User: The target is a DUF7793 domain-containing protein from a Flavobacteriales bacterium: MLSPLTNAMNEQLETDAAILRKAPDGALEVRFKPNVTLDKEKIAQILDARESLCGSGRYPVLVVLPKDFDFEVDAISHDHYQDRGLEQCTYAVAWDAGSELGERLVEMFYTYFPQRFPVRVFRSEEDARGWLQEGPE

The starting binder is a nanobody (VHH): QVQLVESGGGLVQAGGSLRLSCAASGFTFDDYDFAWFRRAPGKEREFVAAILSDFGLVFYTDSVKGRFTISRDHAKNTVSLQMNSLRPEDTAVYYCATHELRTRPIYWGQGTRVTVSA

The predicted pose of the binder on its target:
Amino acid sequence: MLSPLTNAMNEQLETDAAILRKAPDGALEVRFKPNVTLDKEKIAQILDARESLCGSGRYPVLVVLPKDFDFEVDAISHDHYQDRGLEQCTYAVAWDAGSELGERLVEMFYTYFPQRFPVRVFRSEEDARGWLQEGPE
Amino acid sequence: QVQLVESGGGLVQAGGSLRLSCAASGFTFDDYDFAWFRRAPGKEREFVAAILSDFGLVFYTDSVKGRFTISRDHAKNTVSLQMNSLRPEDTAVYYCATHELRTRPIYWGQGTRVTVSA
């Protein structure tokens, strides 16, 4: 059970690897913590938190990776979205990949595990946010 | 036009080895990432191994780590999967896949069948 204090003003949640919140511009932000090691369990926690914050709504999602992170192979070899129904609460996902390596890993994941919502990867948070605000379609 | 042709599959006893090859044509080899996937009877396609074009990084699913090796031969435009210490659970159709950097289209080969008998 989440405590009332962890679901504070601006409706945000914290997981082991990220802080998720509803931003003033209408996006659901997923901001990874610095120096994390990504794995299947941490990604599952983030997707659980995304589902909780969406409720009955539908949101553009901004994901921000740090410039430095580590990862286990299960972060990119598994379809983490399988059987979650996240397309029902997601308009589109834009990534600020933080680095060239981050960009390549995110692109590889969505190439091998395509999703039913538009996804685009950028090297800057500003460009990612701009794409979401223009309406991806 | 991008084409991928797998070869090297066959029947082998447990503990044995096979080397799969994926011949690539129709593109500049250096601009593409490559992966091997497999589909066991009655199961969904699963990731086996990948090799990134410009970082030299290789990735393996846990069940094959230490037994399988992915490699590239730029002179022959091939990607290989050396499979050692094979187990019956490695029985599957193995597919080569590729995509161009910064784009989404993925190209699949037809697959090559590997059967590992007990």

What is the site like?

Expert: It is mostly helical. One stretch of the target carries the charged Glu100, Glu103, Arg104 and Glu107, followed by the less polar Met108, Thr111 and Tyr112. The target's Phe71, Val73 and Ile76 add a hydrophobic patch. The starting nanobody has no reliably predicted placement on the target.

All structures here are computed, and each mutation's effect is deduced from how a model rates the predicted interface, with nothing measured. Residues are numbered sequentially along each chain, without an antibody numbering scheme.

User: What does Phe59→Leu do in the binder's CDR2?

Expert: It gives a large predicted gain and becomes the parent sequence, the baseline for further mutations. The nanobody now takes a defined position, with Leu59 against the target's Phe71 and Ile76. Both side chains are hydrophobic, so the likely difference is shape: a smaller, branched leucine may fit where a rigid ring cannot.

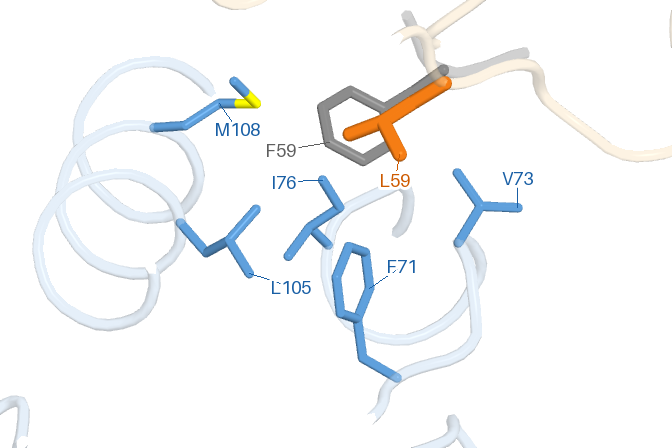
Phe59→Leu, with the old side chain in gray, the new one in orange, and target residues including Phe71, Val73 and Ile76 in blue. In every panel, a dashed line is a polar contact in that particular model; only those that persist from model to model count as bonds in the text.

User: And Ala35→Tyr, in CDR1?

Expert: Predicted binding is far weaker, so alanine stays. Ala35 rests against the target's Tyr112, and with tyrosine there the complex is no longer modelled with confidence. A space that suits a methyl group probably cannot take a whole aromatic ring.

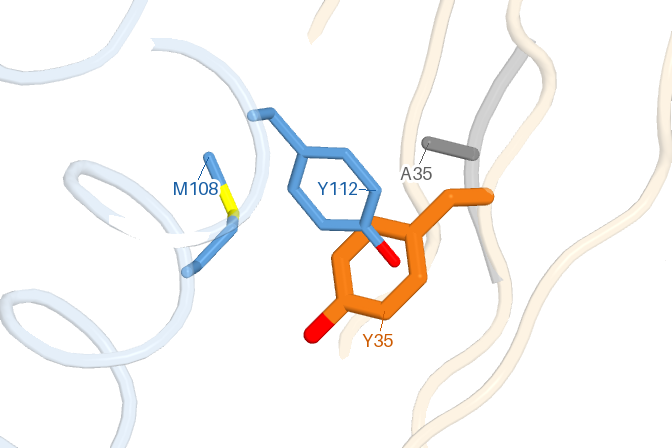
Ala35→Tyr, shown with the target's Met108 and Tyr112.

User: What about His99→Val, in CDR3?

Expert: This is a large predicted loss, and the parent sequence stands. His99 lies against the target's Thr111 and Tyr112 and hydrogen-bonds to Tyr112, while the valine variant has no dependable placement. Valine is shorter and has no polar side-chain atoms, so it may lack both the reach and the chemistry for these hydroxyl-bearing neighbours.

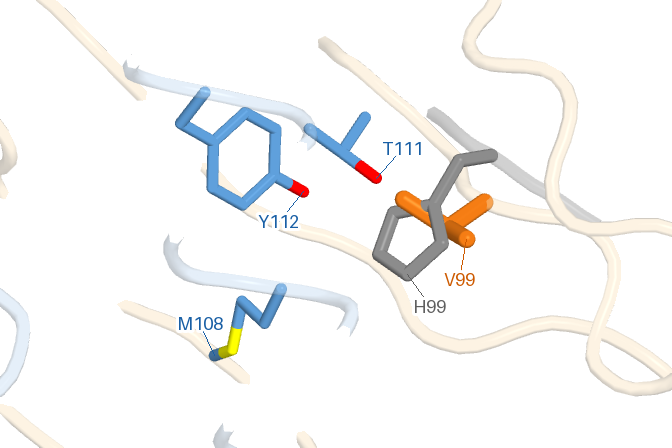
His99→Val, shown with the target's Met108, Thr111 and Tyr112.

User: How does Ser53→Ala + Leu59→Phe fare, both in CDR2?

Expert: Predicted affinity is far lower, and neither mutation is kept. In the parent sequence, Ser53 only grazes the target's Arg104, and Leu59 sits on its Phe71 and Ile76. With both changed, the binding position becomes uncertain. Restoring phenylalanine is the likely cause, since that position mattered so much alone, but the effect of Ala53 cannot be separated out.

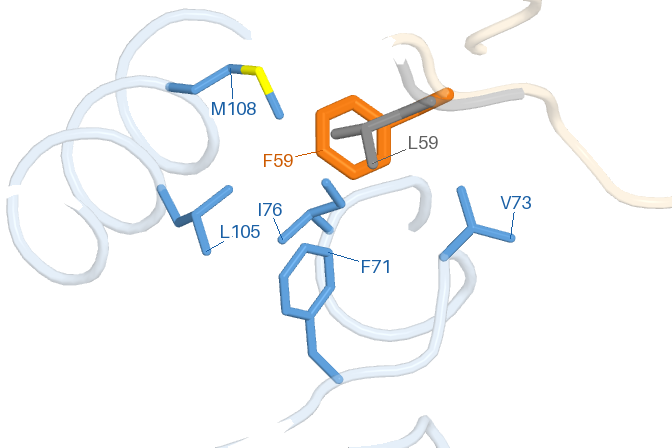
The Leu59→Phe mutation, with target residues including Phe71, Val73 and Ile76.

User: What happens with Ala50→Phe, also in CDR2?

Expert: Predicted binding is about the same, so Ala50 remains. Alanine just brushes the target's Met108, whereas phenylalanine presses against Met108 and Tyr112, and the binder's Ala97 also comes to rest on that tyrosine. There seems to be room for a ring, but the added contact brings no evident benefit.

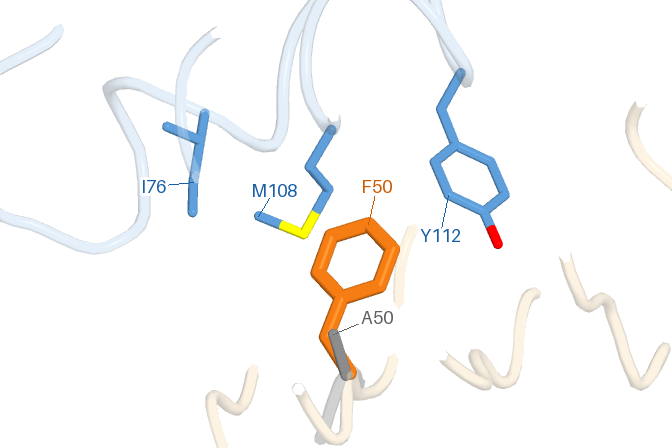
Ala50→Phe, shown with the target's Ile76, Met108 and Tyr112.

User: And Leu101→Val, in the binder's CDR3?

Expert: Predicted affinity is higher, and this variant becomes the parent sequence. Leucine makes only marginal contact with the target's Arg104, while valine settles against it despite being smaller. Branching closer to the backbone may let this part of the loop sit more snugly along the arginine.

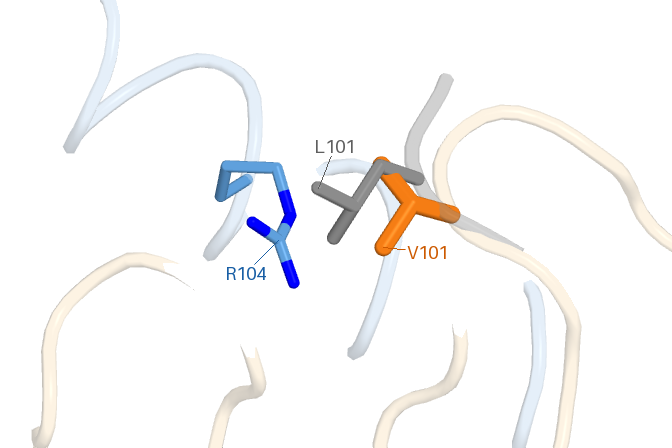
The binder's Leu101→Val, shown with the target's Arg104.

User: What does Leu57→Tyr do in CDR2?

Expert: It brings a predicted loss and is dropped. Leu57 lightly touches the target's Phe71, Leu101 and Leu105. Tyrosine lies more firmly on Phe71 but leaves the others, while the binder's Ala50 gains closer contact with the target's Met108. A bulkier side chain with a polar tip may suit this hydrophobic corner less well, though the contacts alone do not settle it.

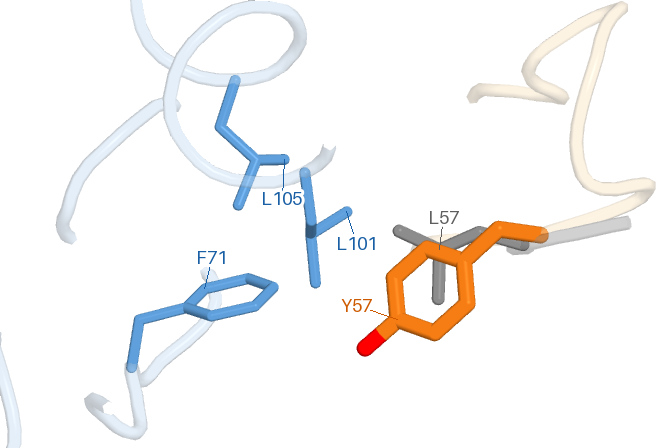
Leu57→Tyr, shown with the target's Phe71, Leu101 and Leu105.

User: How about His99→Leu in CDR3?

Expert: Predicted binding is much weaker, so histidine is retained. His99 nestles against the target's Thr111 and Tyr112, but with leucine no trustworthy arrangement of the complex emerges. Leucine is closer to histidine in size than valine is, which suggests that the flat ring or its polarity matters beyond simple bulk.

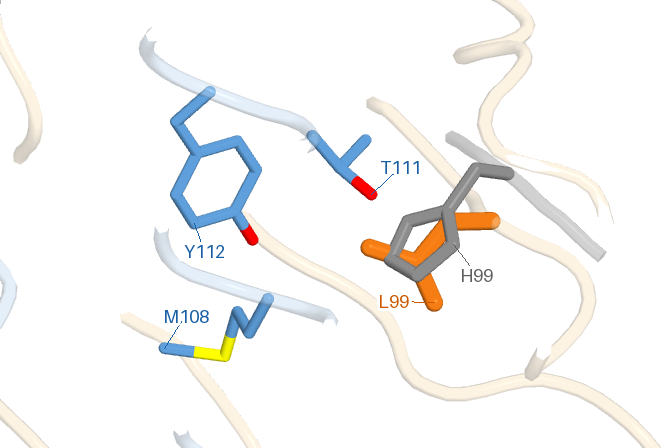
His99→Leu, shown with the target's Met108, Thr111 and Tyr112.

User: And Arg102→Asn, in the same loop?

Expert: Predicted affinity is essentially unchanged, and the parent sequence keeps arginine. Arg102 forms salt bridges with the target's Glu100 and Glu103, whereas asparagine only skims its Glu103, Arg104 and Glu107. The binder's own Arg104 also loses a hydrogen bond to the backbone of the target's Val119. These losses cost surprisingly little, perhaps because salt bridges that compete with water often have little net value.

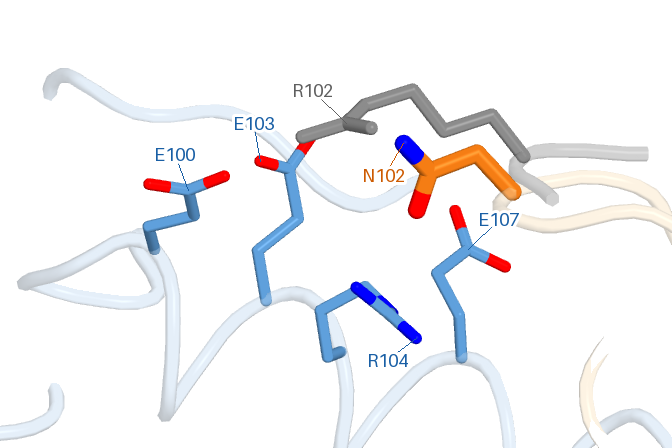
Arg102→Asn, shown with the target's Glu100, Glu103, Arg104 and Glu107.

User: What is the result of His99→Trp?

Expert: A large predicted loss, which leaves the parent sequence as it is. Tryptophan lies against the target's Met108 and gives up histidine's contacts with Thr111 and Tyr112. It has a ring and a hydrogen-bond donor, but is probably too big for the same spot. Taken with valine and leucine, this points to a need for a compact, polar ring.

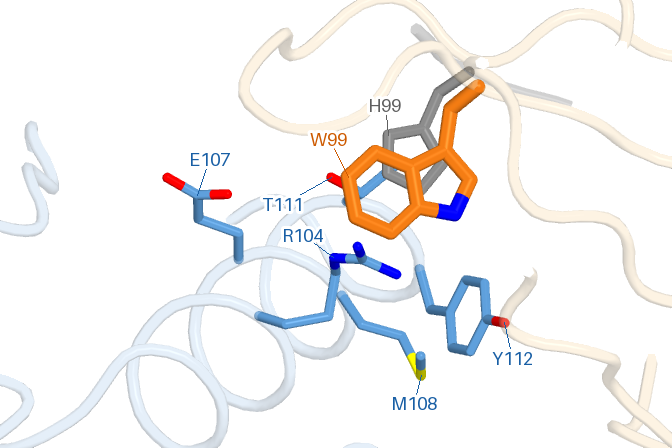
His99→Trp, with target residues including Met108, Thr111 and Tyr112.

User: What about Asp33→Glu, in CDR1?

Expert: Predicted binding is stronger, and Glu33 joins the parent sequence. Aspartate already forms a salt bridge with the target's Arg104. Glutamate keeps it and also lies against that arginine. The extra methylene plausibly lets the same charge reach its partner with better geometry.

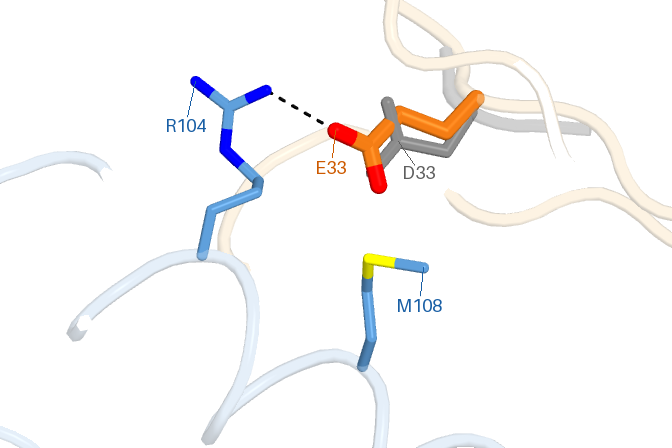
Asp33→Glu, shown with the target's Arg104 and Met108.

User: And Ile106→Leu, in CDR3?

Expert: There is no clear predicted gain or loss, so Ile106 stays. Both isomers cover the target's Thr111 and Tyr112, suggesting that either hydrophobic shape will serve. The binder's Glu33 loses its close packing with the target's Arg104, at no apparent net cost.

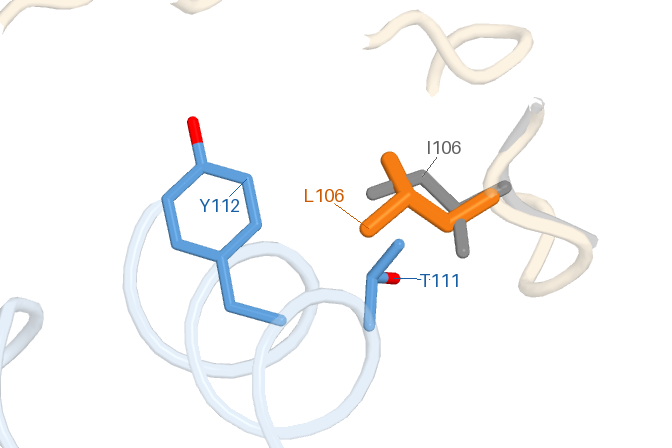
Ile106→Leu, shown with the target's Thr111 and Tyr112.

User: What does Arg104→Gln do in the binder's CDR3?

Expert: Predicted affinity is lower, and the mutation is not carried forward. The binder's arginine forms a salt bridge with the target's Glu107 and leans on Thr111. Glutamine, shorter and neutral, retains only a faint contact with Thr111. The missing charge, the reduced reach or both could be responsible.

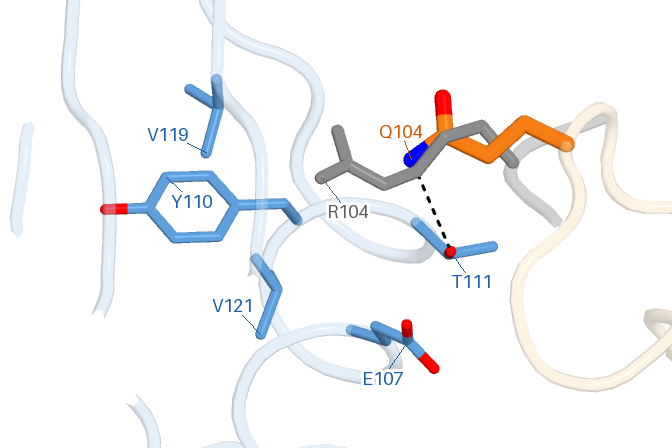
The binder's Arg104→Gln, with target residues including Glu107, Tyr110 and Thr111.

User: And Arg104→Leu at the same position?

Expert: This too is a predicted loss, so arginine remains. The salt bridge and firm packing give way to glancing contacts with the target's Glu107, Tyr110, Thr111 and Val119. Neither the polar nor the hydrophobic replacement matches arginine, which suggests that this spot prefers a long, positive side chain.

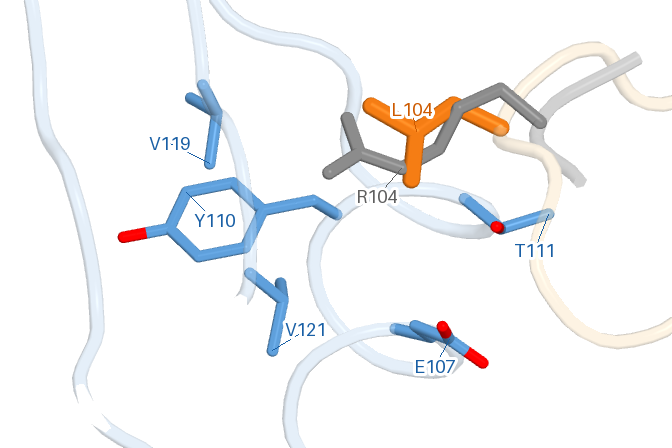
The binder's Arg104→Leu, with target residues including Glu107, Tyr110, Thr111 and Val119.

User: How does Phe55→Tyr fare in CDR2?

Expert: Predicted binding holds about level, and the parent sequence is unchanged. Both rings rest on the target's Glu100 and Leu101, but packing against its Arg104 is lost both here and at the binder's Glu33. Meanwhile, the binder's Phe47 meets the target's Ile76, and the binder's Leu59 reaches the target's Met108. These shifts may roughly cancel.

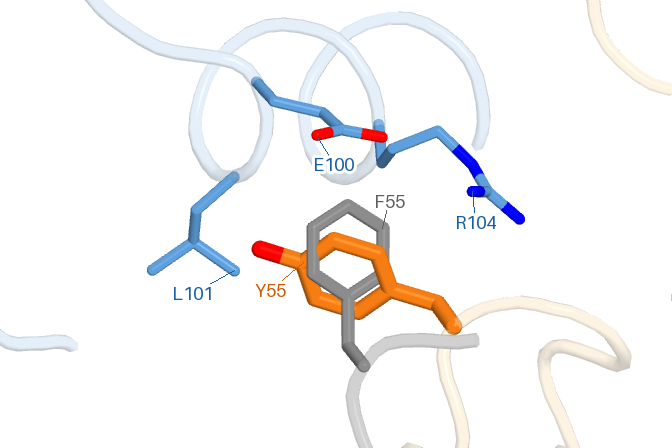
Phe55→Tyr, shown with the target's Glu100, Leu101 and Arg104.

User: What about Phe55→Tyr + Thr103→His, in CDR2 and CDR3?

Expert: The pair gives a predicted gain and becomes the parent sequence. Tyr55 keeps phenylalanine's contacts with the target's Glu100 and Leu101 and now hydrogen-bonds to the backbone of that leucine. As with Tyr55 alone, packing on the target's Arg104 is reduced, while the binder's Phe47 and Leu59 gain contact.

His103, like threonine before it, hardly reaches the target's Thr111. Since Tyr55 alone makes little difference, His103 appears to contribute, by itself or together with tyrosine, but its own contacts do not explain how.

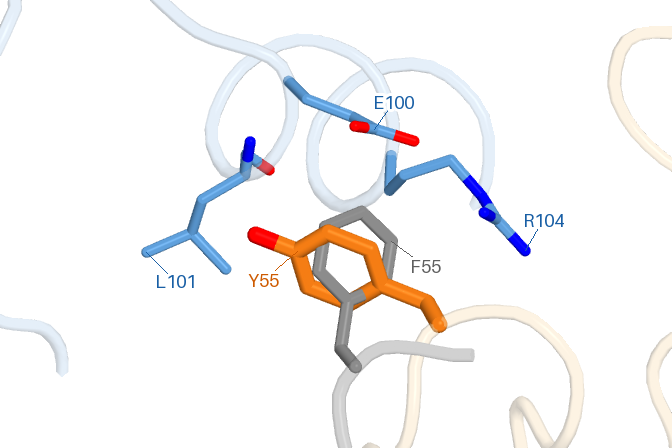
The Phe55→Tyr mutation of the pair, shown with the target's Glu100, Leu101 and Arg104.

User: Which variant ranks highest overall?

Expert: The one carrying Asp33→Glu + Phe55→Tyr + Phe59→Leu + Leu101→Val + Thr103→His. Its predicted binding is far stronger than the starting nanobody's, and its interface is modelled with confidence.

Its sequence is: QVQLVESGGGLVQAGGSLRLSCAASGFTFDDYEFAWFRRAPGKEREFVAAILSDYGLVLYTDSVKGRFTISRDHAKNTVSLQMNSLRPEDTAVYYCATHEVRHRPIYWGQGTRVTVSA

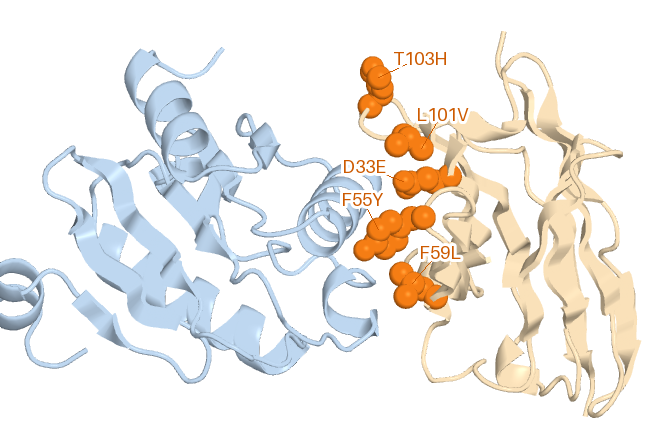
The whole final complex, with the target in pale blue, the binder in pale orange and the side chains that differ from the start as orange spheres.

User: So what does this target want from a binder?

Expert: The predictions favor closely sized side chains on its less polar surface. Leucine at binder position 59 fits the target's patch of Phe71, Val73, Ile76 and Met108. Around the target's Thr111 and Tyr112, they favor histidine at binder position 99, a small alanine at 35, and isoleucine or leucine at 106. The binder's framework residues Phe37 and Phe47 also meet that tyrosine, though no variant tests them.

Along the charged stretch, the target's Arg104 is best served by glutamate at binder position 33 and a compact valine at 101, with the binder's Asp54 adding a salt bridge. The target's Glu107 calls for arginine at binder position 104, whereas the salt bridges of the binder's Arg102 seem dispensable. Tyrosine at 55 is favored when paired with histidine at 103.

On the binder, the predictions argue against phenylalanine at 59, tyrosine at 35 or 57, valine, leucine or tryptophan at 99, and glutamine or leucine at 104. Overall, they favor matching shape and well-placed charge over added bulk.